Antibody Fv variants against homogentisate 1,2-dioxygenase

This Fv covers a patch of strands and neighboring loops on homogentisate 1,2-dioxygenase from Alphaproteobacteria. The surface offers exposed backbone, histidines, hydrophobic side chains and positive charge.

Target sequence: MLLAALLLAQTAPCTAMDANLPAPLAGWTSSAPHPGLMLGHATTLDISGYAAMSRTDFTVTEAGMYGVALDQGGWIDVAPKGRASLTSVGHGHGPECSTIRKIVRFALKPGVYTLTLSKLTKAPRVMLIRDGG

Starting Fv: VH: QVQLVQSGAEVKKPGASVKVSCKGSGYTFTFGNIHWVRQAPGQRLEWIGEIVPAFGEAKYNQKFKGRVTLTVDISASTAYMELSSLRSEDTAVYYCARSEQQPYFSIWGQGTLVTVSS VL: DVVMTQSPLSLPVTPGEPASISCRSSQSLLDSDGDSELNWYLQKPGQSPQLLIYGVSDRFSGVPDRFSGSGSGTDFTLKISRVEAEDVGVYYCMQDYSVPLTFGQGTKVEIK

Predicted complex (target, then binder):
């Protein structure tokens, strides 16, 4: 029946990826100045082809909940510099019709952190965001 | 020692509601996501939804939208799944499960049988 | 929704022999970078499911190395190199590429 076929096709196809990101994620499509993470701005980091990893440091100036948005299924470690990786608070898929594959959330205090991305298949596009808290 | 322990079996009539609890222990409850999955007799596993305890944020399988509500009580380290307007086809074992950064389920509760019969 | 299709649905095995279970998705599970998001669970009789393999091929902690996963895109395989009596139960693949998360029908492995 035509109604059944129409219901199976209810989600509109994506006409353009990343065209309608929620406001907190708007920086995903902007060109970020390099060389590193800047809150609210996406950047593409170098990848070690040998280890399929990328590492960079970043500084947190205010305590709060932070998200790391990533364009692929890799693993995200956030550690205070020189210390063990933190346990994530939560995770989820990126928005529908976006190139954000996942967002992993961490509770962070002020300080310097190392972001380690692993199990990468390409140079990672990544963005640090602050949850509204 | 990480465990998810669920509430006991329930028998319900069609049209009623059921609320299943899932208590986490051996870890900080606000770390990671809690998922709900059901299995009708002889059937495949079916994902109902997930909740992020730290934020109370839930996502649902559209199949259950409007009938299922996921909540948490952080102080009790407990997640809840409430399913309303029960039908006989809702008879199933309901599981809670935990994930960390990716939605694969490394820890599962023991399951809660919900029987819907007149 | 992504439909996951397993074959065979019933797999009688002789202990010590290999076993192979196929899982096919209705759409590619490759993200924009070529990664696939597929997991395998075993549900032993009377028990909750337990994770065997995540990320197509990574064994979960404590899982014996006789279990291996492979595949990409739409085709995935779980192999047991030498089946043991404790391996009986129903094996499920699950995609975690998109919401809703979806499982295959299950493959019942039993000793013949």
């Amino acid at each position: 029946m035509l109604l059944a076929a129409l219901l199976l096709a209810q989600t509109a196809p994506c006409t353009a990826m990343d065209a309608n990101l929620p406001a907190p994620l708007a920086g995903w499509t902007s060109s970020a100045p390099h060389p590193g993470l800047m809150l609210g701005h996406a950047t593409t980091l170098d990848i070690s082809g040998y280890a399929a990893m990328s590492r960079t440091d970043f500084t947190v100036t205010e305590a709060g909940m932070y998200g790391v948005a990533l364009d692929q299924g890799g693993w995200i470690d956030v550690a205070p510099k020189g210390r063990a990786s933190l346990t994530s608070v939560g995770h989820g898929h990126g928005p529908e019709c976006s190139t954000i594959r996942k967002i992993v959330r961490f509770a962070l205090k002020p300080g310097v952190y190392t972001l380690t991305l692993s199990k990468l298949t390409k140079a990672p596009r990544v963005m640090l965001i602050r949850d509204g808290g | 020692q990480v465990q998810l322990v669920q509430s006991g079996a329930e028998v319900k009539k069609p049209g009623a509601s059921v609320k299943v609890s899932c208590k986490g222990s051996g870890y900080t409850f606000t770390f990671g996501n809690i998922h709900w999955v059901r299995q009708a007799p002889g059937q495949r596993l079916e994902w109902i939804g997930e909740i992020v305890p730290a934020f109370g944020e839930a996502k649902y399988n559209q199949k259950f939208k409007g009938r299922v509500t996921l909540t948490v009580d952080i102080s009790a380290s407990t997640a809840y799944m409430e399913l309303s307007s029960l039908r006989s086809e809702d008879t199933a074992v309901y599981y809670c499960a935990r994930s960390e950064q990716q939605p694969y389920f490394s820890i599962w509760g023991q399951g809660t049988l919900v029987t819907v019969s007149s | 929704d992504v439909v996951m299709t397993q074959s065979p649905l019933s797999l009688p095995v002789t202990p010590g022999e290999p076993a192979s279970i196929s899982c096919r998705s209705s759409q590619s599970l490759l993200d924009s970078d070529g990664d696939s998001e597929l997991n395998w669970y075993l549900q032993k009789p009377g028990q909750s499911p337990q994770l065997l393999i995540y990320g197509v091929s990574d064994r979960f902690s404590g899982v014996p190395d006789r279990f291996s996963g492979s595949g990409s895109g739409t085709d995935f395989t779980l192999k047991i190199s030498r089946v043991e009596a404790e391996d009986v139960g129903v094996y499920y693949c699950m995609q975690d590429y998109s919401v809703p998360l979806t499982f295959g029908q299950g493959t019942k492995v039993e000793i013949k």

The structures and outcomes here are computer predictions, and none has been measured. Numbering is sequential along each chain. Binder residues carry VH or VL, and unlabeled residues belong to the target. Each mutant is built on and compared with the reference, the best design so far, initially the starting Fv.

The first mutant combines VH G32T and VH P103E. The glycine makes a backbone-to-backbone hydrogen bond with V89, and the proline rests against H91. The pair ranks far worse. No reliable binding pose emerges, so there are no new contacts to inspect. Glycine and proline both shape loops, and losing either could distort the binding surface.

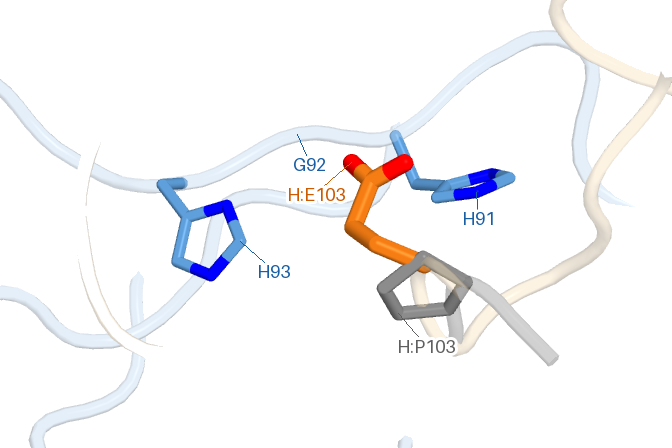
VH P103E is shown with the old side chain in gray, the new one in orange, and target H91, G92 and H93 in blue. These views use one predicted model apiece and draw its polar contacts as dashes; only those that persist from model to model count as bonds in the text.

VH N33E with VH P103S replaces two residues that lie against H91, the asparagine also hydrogen-bonding to its backbone. The calculation strongly disfavors this mutant and cannot place it with confidence. A disrupted fit around H91 is plausible, though either edit could be responsible.

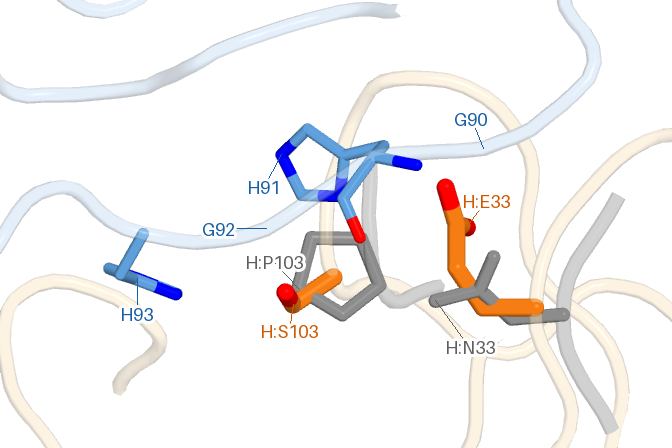
VH N33E and VH P103S appear beside target G90, H91, G92 and H93.

Next come VH V52I and VH E100L. The valine grazes V89, G90 and H91, while the glutamate's backbone hydrogen-bonds to H91. This mutant ranks better and becomes the reference. The isoleucine keeps those light contacts and brushes R105, the leucine's backbone bonds to S88, and VH Q102 now meets W75. The more hydrophobic pair may seat the loops better, but neither edit can claim the gain alone.

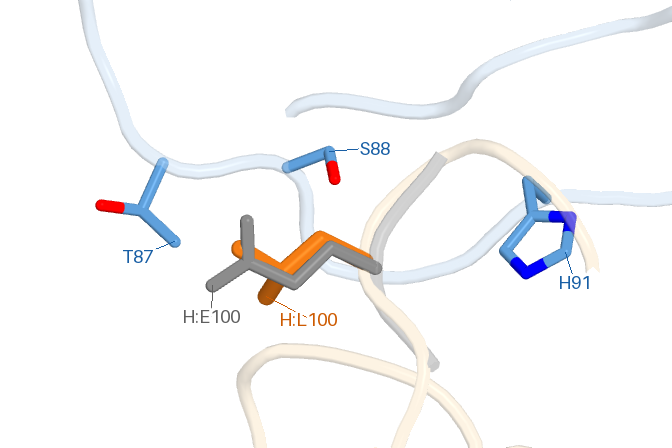
VH E100L is shown with target T87, S88 and H91.

VH F55K replaces a ring that sits against M65, V89 and R105. It is predicted to be about neutral, so the reference stays. The lysine keeps M65 and forms a salt bridge with D131, but it brings positive charge close to R105, and the salt bridge from VH E57 to R105 disappears. Gains and losses probably cancel.

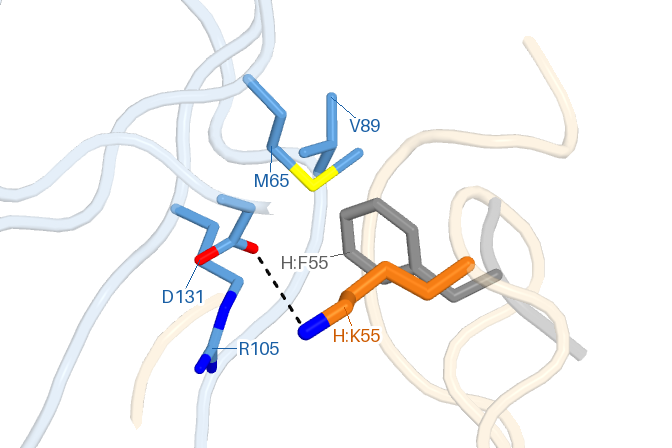
VH F55K appears among target M65, V89, R105 and D131.

VH F31S is paired with VH Q101H. The phenylalanine covers T87 and V89, and the glutamine fits against W75, I76 and V104 while hydrogen-bonding to the I76 backbone. The result is a much poorer predicted binder, with no trustworthy pose. Serine offers little packing surface and histidine lacks glutamine's flexible reach, so either could be costly.

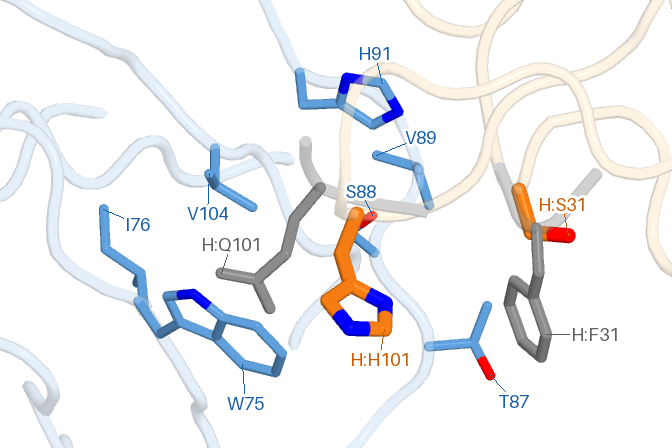
VH Q101H and VH F31S are shown with target residues including W75, I76, T87 and V89.

VH L100S changes the CDR-H3 leucine whose backbone bonds to S88. It ranks lower, and leucine stays. The serine's backbone bonds to H91 instead, and VL D31 loses its packing against R101. Glutamate here also bonds to H91, which suggests that leucine helps by influencing how the loop sits.

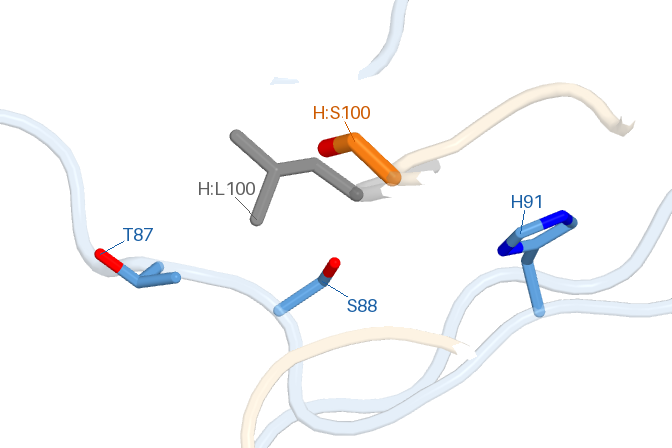
VH L100S appears with target T87, S88 and H91.

In CDR-L3, VL D96S alters a residue that hydrogen-bonds to H93 through its backbone. The edit is predicted to be strongly deleterious. Serine keeps that bond, so the contacts do not explain the drop. The aspartate might support the antibody's own loop structure.

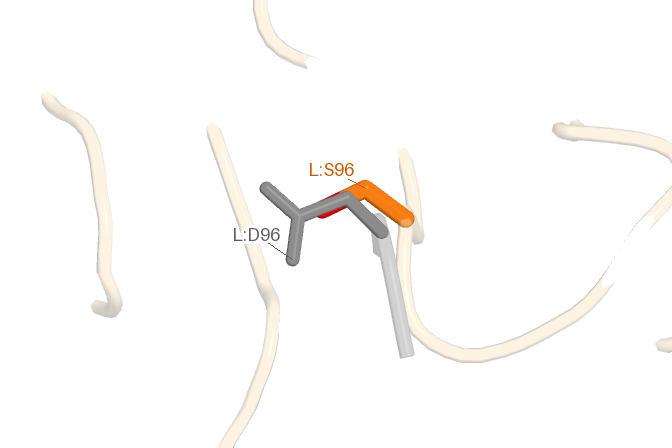
VL D96S is shown with no target residue close enough to draw.

VL D31Y, in CDR-L1, replaces an aspartate that lies against R101 and forms a salt bridge with it. The mutant ranks higher and is the new reference. Tyrosine still packs against R101, while VL D33 picks up a salt bridge to it. VL D33 gives up its backbone bond to T121 and its contact with K122, and VH Q102 leaves W75. A broad ring against the arginine, with a neighbor supplying the charge, seems to outweigh those losses.

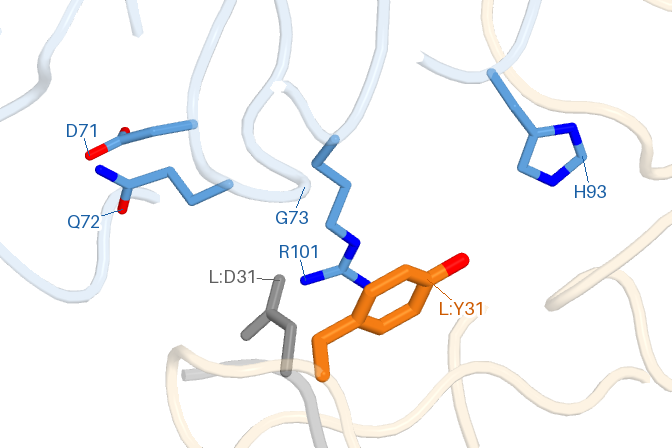
VL D31Y appears with target D71, Q72, G73, H93 and R101.

VH F31I and VH N33D change the ring over T87 and V89 and the amide bonded to the H91 backbone. Together they rank far lower, and the modelled pose is uncertain. Isoleucine lacks the flat ring, and aspartate trades a hydrogen-bond donor for a charge. Their effects cannot be separated here.

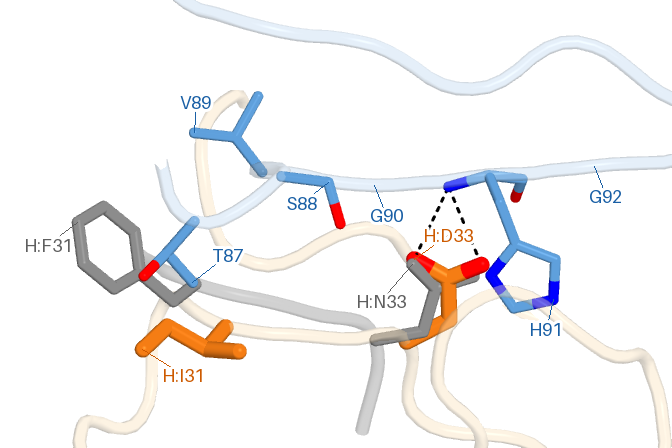
VH N33D and VH F31I are shown along target T87 through G92.

VH S106D edits a CDR-H3 position with no lasting target contact. The ranking is essentially unchanged, and serine is retained. Aspartate finds no steady partner either, which probably explains the indifference.

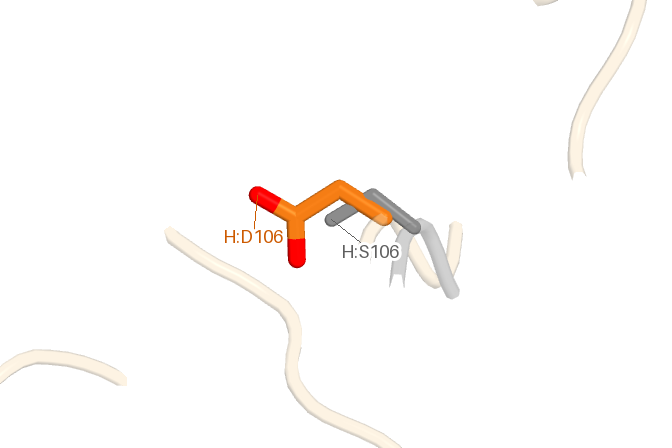
VH S106D is shown without target residues, as none is near enough.

Another mutant joins VH A58T to VL D35E. The alanine has no consistent target contact, whereas the aspartate forms a salt bridge with R101 in the reference. The calculation favors the pair, and both edits carry forward. The threonine also makes no stable contact, and the longer glutamate lies against T121 in place of bridging to R101. That shift may suit CDR-L1, but an indirect contribution from the threonine is also possible.

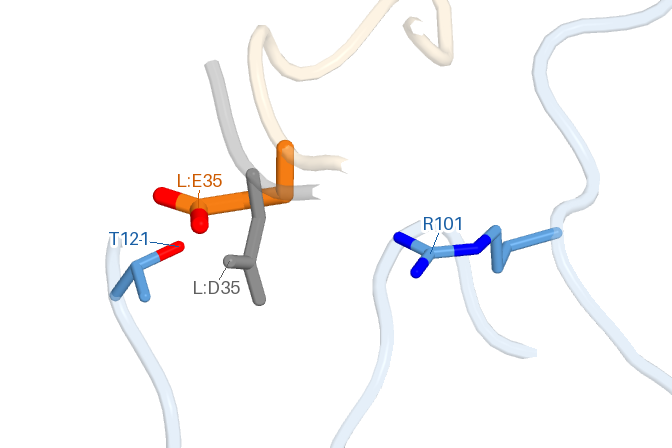
VL D35E appears with target R101 and T121.

VH F31R with VH N33L again replaces the ring on T87 and V89 and the asparagine bonded to the H91 backbone. This mutant ranks far worse. Arginine contacts T87, S88 and V89 and bonds to the T87 backbone. Leucine touches G90 and H91, but its side chain cannot hydrogen-bond. VH A54 also loses its packing with V89, and VH S99 with H91. The new contacts apparently fail to replace the original fit.

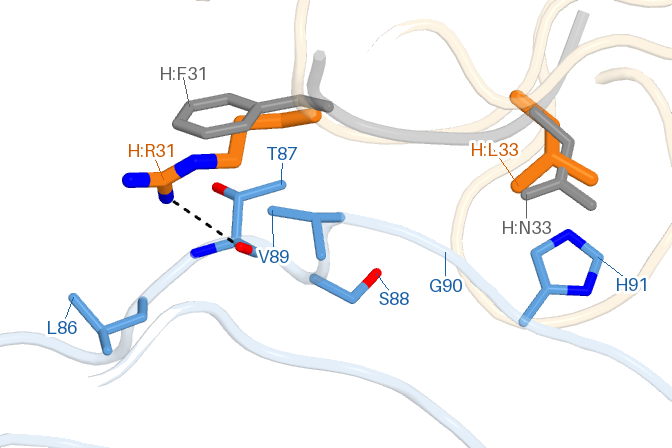
VH F31R and VH N33L are shown along target L86 through H91.

VL S32K comes with VL D96L. The serine only skims M17 and T99, and the aspartate has its backbone bond to H93. The combination is a poorer predicted binder. Lysine skims M17 and leucine keeps the bond. VH N33 gains a hydrogen bond to H91, but VH S99 and VH P103 lose packing there, as VH A54 does at V89. These VL edits may therefore shift how VH sits.

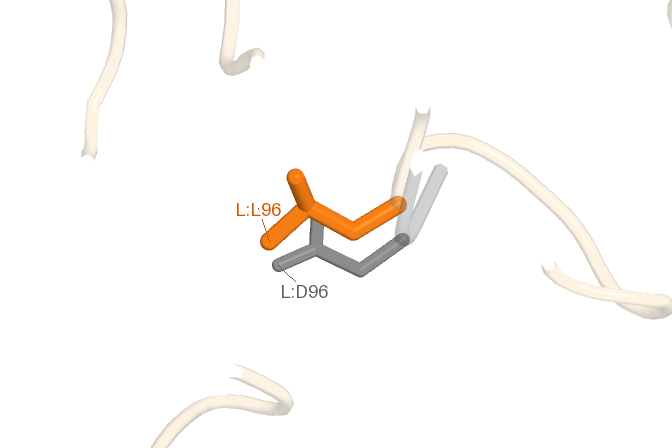
VL D96L is shown with no target residue in drawing range.

VH Q101K changes the glutamine that nestles against W75, I76 and V104, bonds to the I76 backbone and uses its own backbone to bond to H91. The edit is disfavored by the calculation. Lysine retains W75 and the I76 bond and adds a salt bridge with D77, but loses the packing with I76 and V104 and the H91 bond. Elsewhere, contacts appear at V89, W75 and G73, while VH S99 loses packing with H91. Glutamine's close fit seems worth more than the added charge pair.

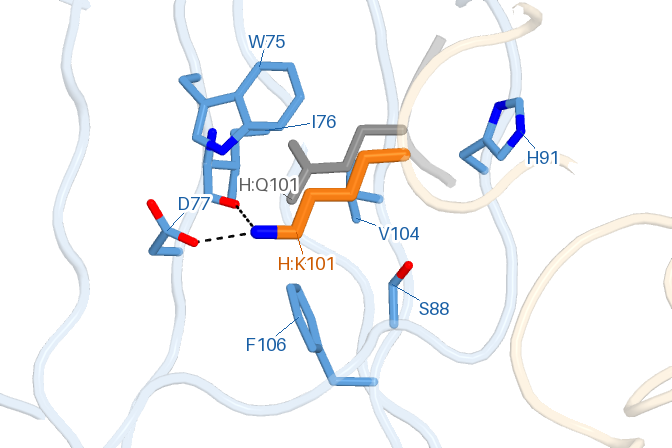
VH Q101K appears with target residues including W75, I76, D77 and V104.

VL Y31K and VL D96G replace the ring against R101 and the aspartate whose backbone bonds to H93. This mutant ranks lower. Glycine keeps the bond, and lysine still touches R101 but sets like charges side by side. CDR-L1 also gains hydrogen bonds to G73 and T121. Repulsion is a plausible cost, although losing the aspartate could account for the drop by itself.

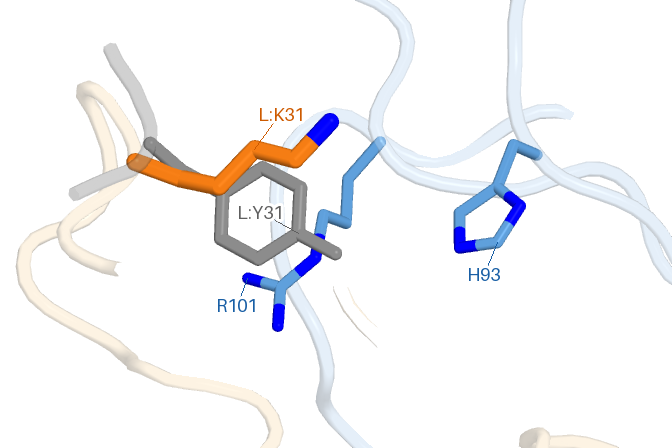
VL Y31K is shown beside target H93 and R101.

The best design overall carries VH V52I, VH A58T, VH E100L, VL D31Y and VL D35E. It ranks far better than the start, and its interface is modelled with confidence.

Final Fv: VH: QVQLVQSGAEVKKPGASVKVSCKGSGYTFTFGNIHWVRQAPGQRLEWIGEIIPAFGETKYNQKFKGRVTLTVDISASTAYMELSSLRSEDTAVYYCARSLQQPYFSIWGQGTLVTVSS VL: DVVMTQSPLSLPVTPGEPASISCRSSQSLLYSDGESELNWYLQKPGQSPQLLIYGVSDRFSGVPDRFSGSGSGTDFTLKISRVEAEDVGVYYCMQDYSVPLTFGQGTKVEIK

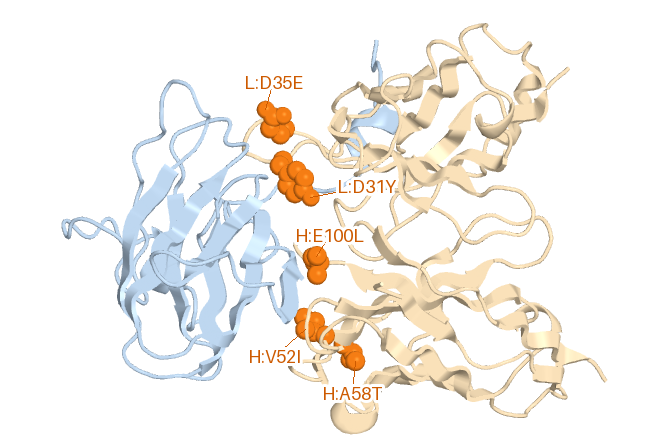
The final complex shows the target in pale blue and the binder in pale orange, with side chains that differ from the start as orange spheres.

The predictions favor a close fit along target T87 through H93. That means an aromatic VH F31 over T87 and V89, a small VH G32, and a neutral amide at VH N33 joining VH S99 and VH P103 around H91, though the evidence on this cluster comes from paired edits. Single edits support leucine over serine at VH 100, glutamine over lysine at VH 101 against W75, I76 and V104, and aspartate over serine at VL 96. Around target R101, the preferred arrangement is an aromatic VL Y31 with salt bridges from the acidic VL D33 and VL E37.

VH 55 tolerates lysine and VH 106 tolerates aspartate, with no predicted gain. The calculations argue against disturbing the residues around H91, trading snug packing for a salt bridge at VH 101, and possibly placing positive charge at VL 31. They also disfavor every mutant that replaces VL D96, even though its backbone bond to H93 survives each time.